Client: Which surface does this nanobody cover on its target, a cupin domain-containing protein from an unclassified Microcoleus?
Target: MTIVRGNNADKFEVPGVIVTKIAAPSTGASEVLMFHAELEPGALNPTHVHDHEEIVYCMAGTMKGTIGDREVELQAGDTMIVPPHVYHNLVNHGEEQLEVICAMPAGTQNWDDQNQRMSPPPWTL
Starting nanobody: QVQLVESGGALVQPGGSLRLSCAASGFTVSSYLMRWYRQAPGKEREWVAGMNNDGSSTSYEDSVKGRFTISRDDARNTVYLQMNSLKPEDTAVYYCNVYSWFEYWGQGTQVTVSS

Predicted starting complex, target first:
């Protein structure tokens, strides 16, 4: 049993995005990982695909994206459930910061829009 | 701040070789998927090659397989594209790209294959 204290959670900064590791194998979670992402206006997660389901919960702000061929829009309180092997993306089209919480099985693999295997992001390890 | 700077583009004859470089700053190339794209005049930008962070997982667009090789030098934080047996059809601006929770492009380097 492990307690992860939020004040000491690992953070990762990339342009326009701050990601906080909530739970991952490195923090003692063996089956499910979870992270929080803060996206500035215009920031995005470009098109990619997973071999497992991903849950994206919109905590604050608004987002647009695609799941397969369908366009979607989420606001605070909304959840996007992405099936395995379905290409998806998201973008903060709003004027305010977007905050999401994402969860998926530990060990989930990723591929880009050219179907090349992507290395797991450090906040999932 | 993220920056990608391509270099090495030149005018070469058909059958020649070039090595392109993409010097990265603001992130570590071995942590992310690094890709090469190219854009010929009047055409859409097309994917050429990619390399994931373990360095051994590489992929190539069919028309360049066996002729082009992506590689990297982690100490220099630089990605390369070795281009052999160049053809006039390879004439394009070549772009370096990083792909993650963000996407960045370099400004490109011109490769011209002409007699």

Consultant: It covers hydrophobic strand residues, including Phe35, Ala37 and Leu39, the nearby helical Trp123, and loops around Pro15, Pro46 and Asp112 to Ser119. Numbering runs sequentially along each chain, without an antibody scheme. All structures and binding effects here are computed, not measured.

Client: What do the binder mutations L33M, R35P and T58F do to affinity?

Consultant: They are predicted to reduce it. No reliable pose emerges, but proline cannot keep binder Arg35's salt bridges to target Asp112 and Asp113, and may distort the backbone.

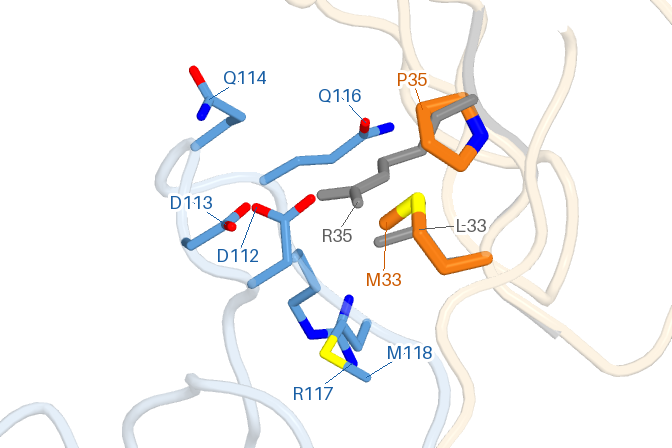
L33M and R35P overlaid on the earlier pose near target Asp112 and Asp113, with old side chains gray, new ones orange and target residues blue. These views use one predicted model apiece and draw its polar contacts as dashes; some don't hold up in repeat predictions, and the text doesn't count them.

Client: After N53L, S57K and S100W, does the binder bind more or less avidly?

Consultant: Less avidly, the predictions suggest. Binder Trp100 reaches target Met118 and Pro121, but Leu53 cannot keep the hydrogen bond to target Ser119, and Lys57 loses the backbone bond to target Gln116.

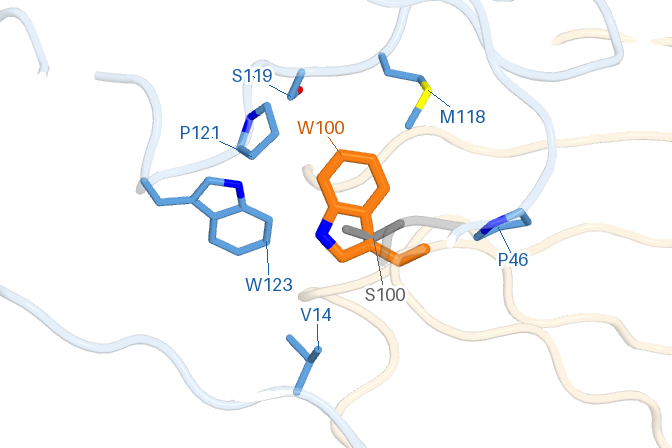
S100W near target Met118 and Pro121.

Client: Is the L33R, S57F, S100G mutant going to bind worse?

Consultant: No, it is predicted to bind better, and becomes the best design so far. Like the leucine, binder Arg33 lies against target Asp112 and Met118, but it adds a salt bridge to Asp112 and a hydrogen bond to Arg117's backbone. Binder Phe57 trades the Gln116 bond for packing against target Arg117, while Gly100 makes little contact. Charge pairing plausibly helps, though no mutation is tested alone.

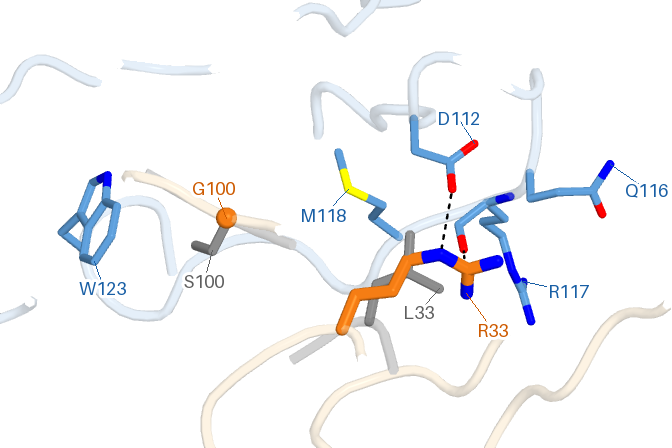
L33R and S100G with target Asp112, Arg117 and Met118.

Client: What does adding T58I, S59G and E103D do to affinity?

Consultant: It lowers predicted affinity. Glycine lacks the hydroxyl for binder Ser59's hydrogen bond to target Gln116, and binder Tyr99 loses hold of target Asp113. The other mutated positions contribute little contact before or after.

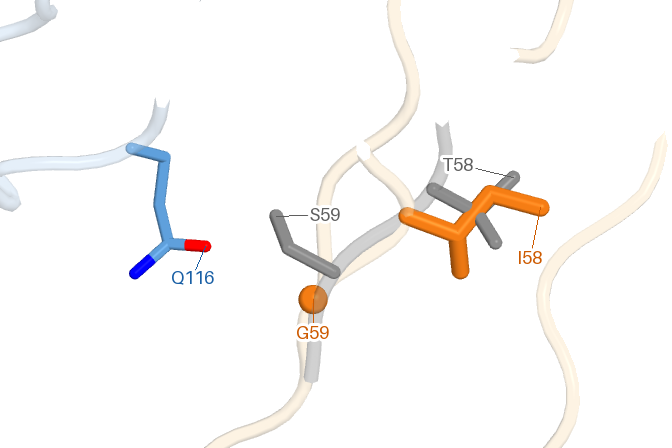
S59G and T58I near target Gln116.

Client: After F102L and E103D, is binding more or less avid?

Consultant: More avid, as modelled, so both mutations join the best design so far. Binder Leu102 keeps the phenylalanine's contact with target Pro15 but gives up Val14. Binder Asp103 settles against target Pro46, which glutamate only grazes. The shorter side chains may fit these loops better.

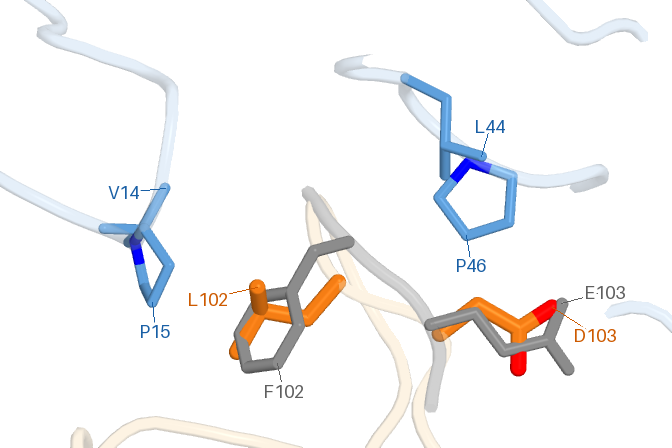
F102L and E103D with target Val14, Pro15 and Pro46.

Client: Will the S56T, W101L mutant bind worse?

Consultant: Yes, worse in the prediction. Binder Trp101, in CDR3, reaches target Val17, Phe35, Ala37, Leu39, Asn45 and Trp123. Leucine keeps the last two and picks up Val14, but seems too small to fill the pocket. Binder position 56 is marginal either way.

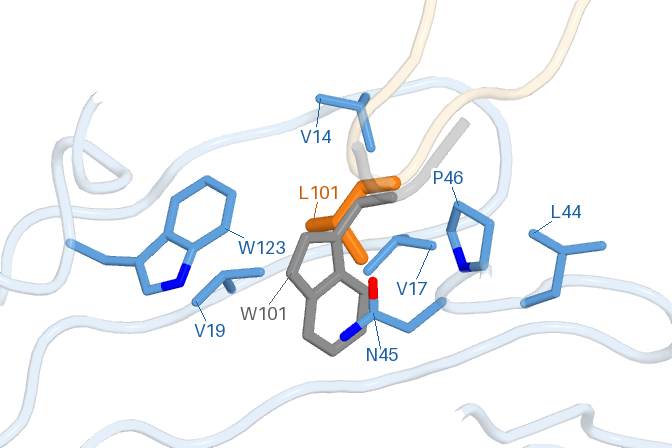
W101L among target Val14, Val17, Asn45 and Trp123.

Client: How do S31T, M34Q and S59G affect affinity?

Consultant: They are expected to reduce it. Binder position 59 again loses its bond to target Gln116. Binder Thr31 only brushes target Val14, and position 34 has no lasting target contact, though a polar glutamine there could unsettle the nanobody's core.

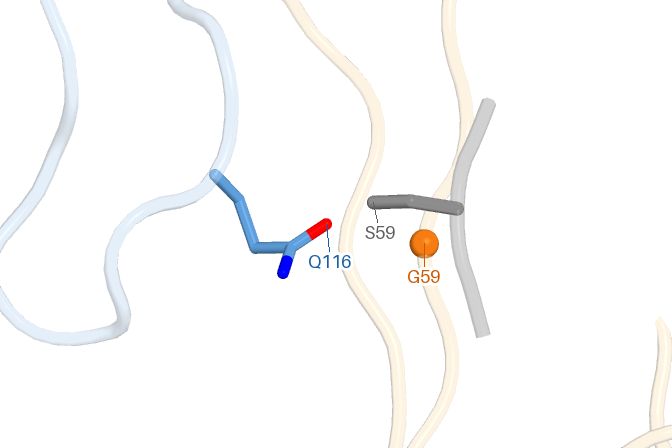
S59G beside target Gln116.

Client: With Y32R, S59R and Y99F, is binding more or less avid?

Consultant: Much less avid, by prediction, with no dependable pose. Binder Tyr99 normally hydrogen-bonds to target Asp113 and the Thr47 backbone, and phenylalanine lacks its hydroxyl. The arginines also replace binder Tyr32, which rests on target Val14, and Ser59, so the cause is unresolved.

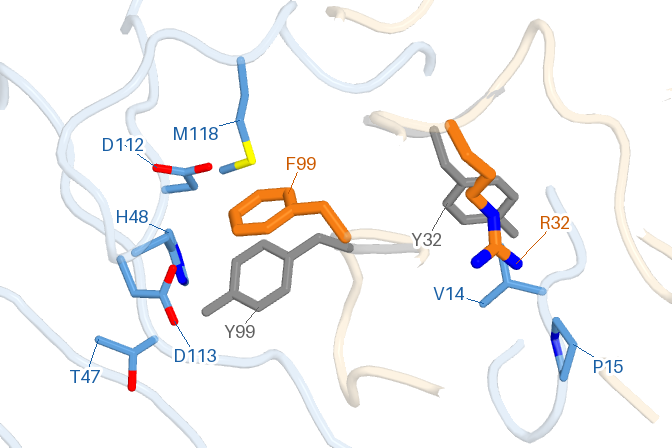
Y99F and Y32R overlaid on the earlier pose near target Val14, Thr47 and Asp113.

Client: Is the N52H, D54T, G100W mutant going to bind worse?

Consultant: Yes, far worse, the calculations say, and its placement is uncertain. In the best design so far, binder Asn52 bonds to target Arg117's backbone and Asp54 to target Ser119. Changing both may disrupt CDR2's grip, while tryptophan at 100 may crowd CDR3.

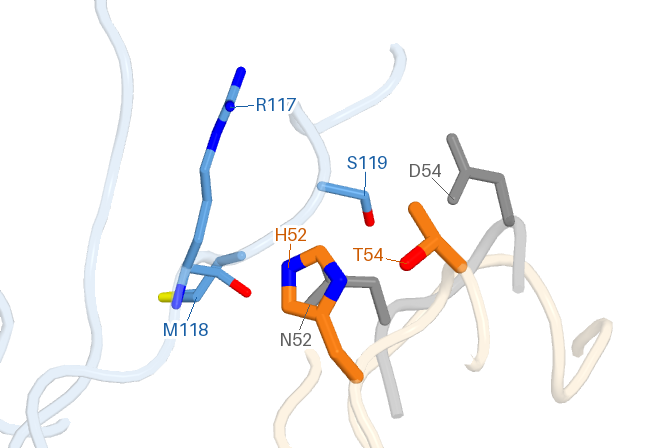
N52H and D54T near target Arg117, Met118 and Ser119.

Client: What do R33N, D54A and S59N do to affinity?

Consultant: They cut predicted affinity sharply. Binder Asn33 still hydrogen-bonds to target Asp112 and Arg117 but, being neutral, forms no salt bridge. Binder Ala54 loses the bond to target Ser119, while Asn59 holds target Gln116 through a backbone bond. Hydrogen bonds alone may not replace the charge pair.

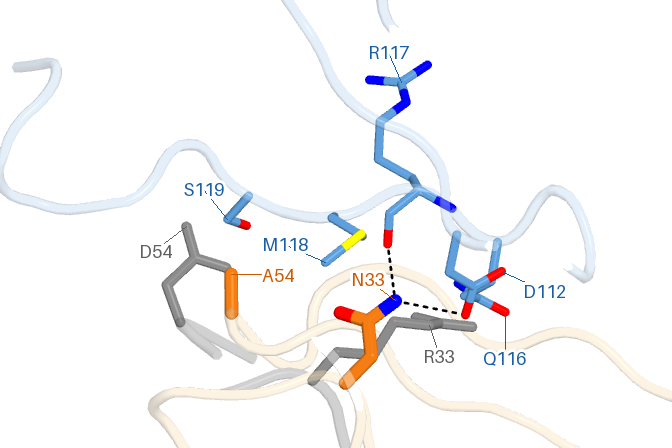
R33N and D54A with target Asp112, Arg117 and Ser119.

Client: After N52D, D54V and L102V, does it bind more or less avidly?

Consultant: Far less avidly, as computed. Binder Asp52 shifts from target Arg117 and Met118 to Ser119, which Val54 now scarcely reaches. Aspartate lacks asparagine's hydrogen-bond donor, which may explain the shift. Binder Val102 seems too short to rest on target Pro15.

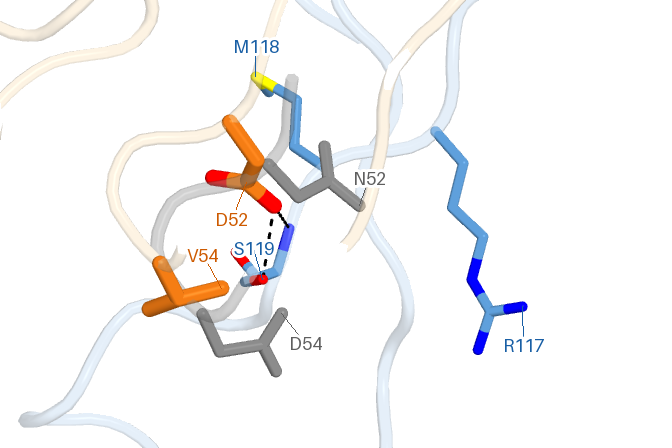
N52D and D54V with target Arg117, Met118 and Ser119.

Client: Does the R33P, S59G mutant bind worse?

Consultant: Yes, much worse in the model, which finds no convincing pose. These mutations remove the binder side chains that hold target Asp112 and Gln116, and proline may also strain CDR1.

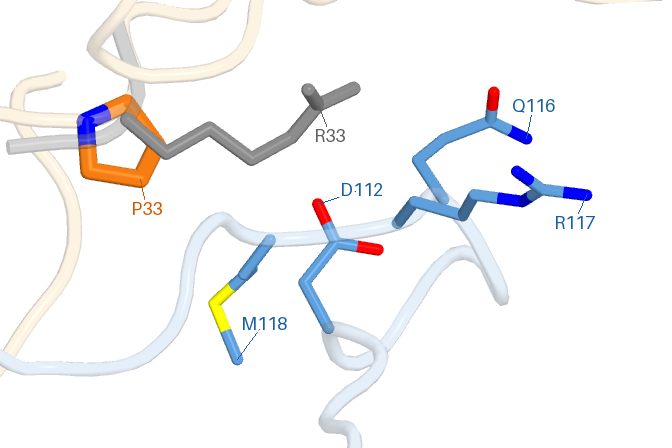
R33P near target Asp112, Arg117 and Met118.

Client: What happens to affinity with S31T and S59G?

Consultant: It is predicted to fall steeply. Neither residue at binder position 31 steadily touches the target, making the lost bond from binder Ser59 to target Gln116 the likelier cause. The contacts don't explain why the drop is larger than when M34Q is also present.

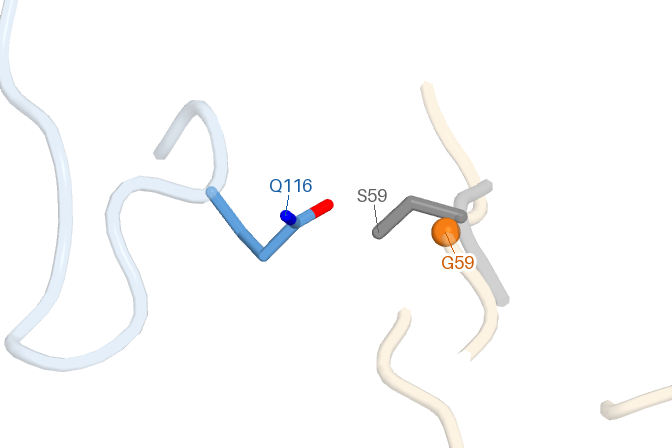
S59G next to target Gln116.

Client: After N52L, W101G and L102E, is binding more or less avid?

Consultant: Far less avid, the modelling suggests, without a trustworthy pose. On the binder, Gly101 would leave the hydrophobic pocket empty, Leu52 has no side-chain donor for target Arg117's backbone, and Glu102 would put charge against target Pro15.

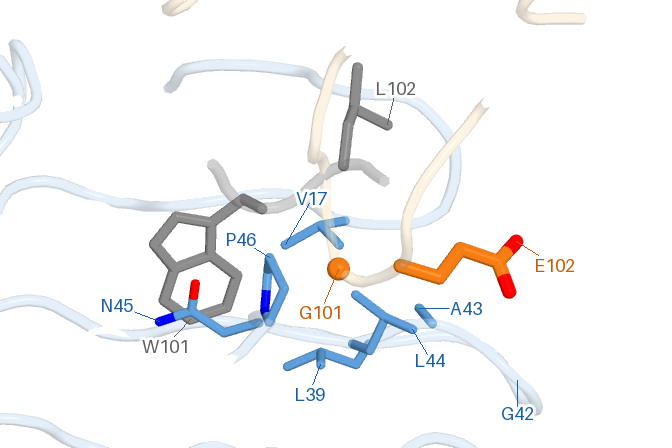
W101G and L102E overlaid on the earlier pose near target Val17, Leu39 and Asn45.

Client: Will the R33Y, S59L, Y99R mutant bind worse?

Consultant: Yes, it is predicted to be far worse, and no pose is credible. Binder Tyr33 cannot form a salt bridge, and Leu59's side chain cannot hydrogen-bond. Binder Arg99 might seem to suit the target's aspartates, but it sacrifices the ring lying against target Pro46.

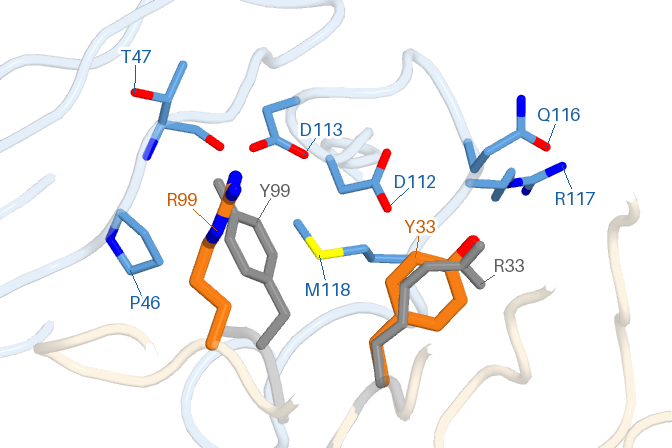
Y99R and R33Y overlaid on the earlier pose near target Pro46, Asp112 and Asp113.

Client: What do F57P and L102E do to affinity?

Consultant: They greatly reduce predicted affinity, leaving the pose uncertain. Proline removes binder Phe57's ring from target Arg117 and may distort CDR2, while glutamate probably suits the nonpolar target Pro15 poorly. Either could be responsible.

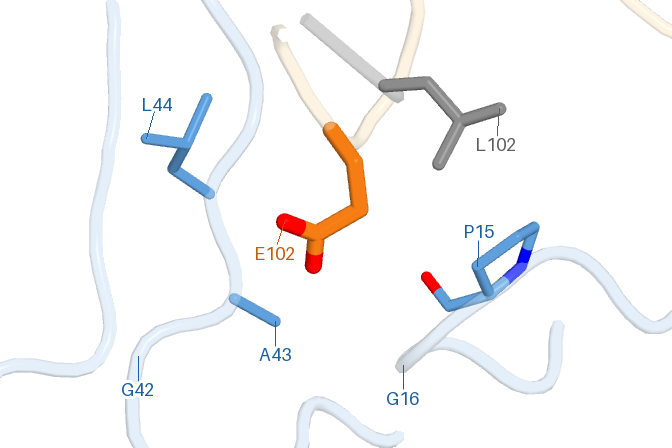
L102E near target Pro15 and Leu44.

Client: Which design is best overall?

Consultant: The one carrying L33R, S57F, S100G, F102L and E103D. It is predicted to bind far better than the start, with moderate confidence in its interface.
Final nanobody: QVQLVESGGALVQPGGSLRLSCAASGFTVSSYRMRWYRQAPGKEREWVAGMNNDGSFTSYEDSVKGRFTISRDDARNTVYLQMNSLKPEDTAVYYCNVYGWLDYWGQGTQVTVSS

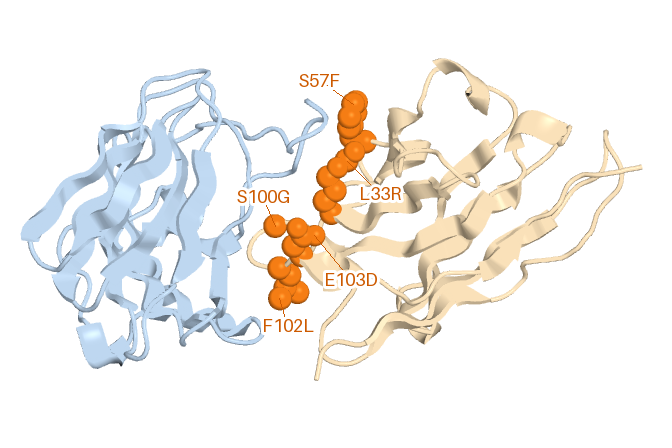
The whole final complex, with the target pale blue, the binder pale orange and side chains that differ from the start as orange spheres.

Client: So what does this target want from a binder?

Consultant: The predictions favor a large aromatic, binder Trp101, in the hydrophobic pocket. They favor positive charge from binder Arg33 and Arg35 at the target's Asp112 and Asp113, with binder Tyr99 supplying both a ring and a hydroxyl nearby. Along the target's Gln116 to Ser119 stretch, they favor small hydrogen-bonding residues, binder Asn52, Asn53, Asp54 and Ser59, alongside the ring of Phe57. Binder Leu102 and Asp103 suit target Pro15 and Pro46.

They disfavor binder prolines at 33, 35 and 57, glycine at 59, tryptophan at 100, smaller residues at 101, and valine or glutamate at 102. Because the mutations come in groups, each of these preferences remains an inference.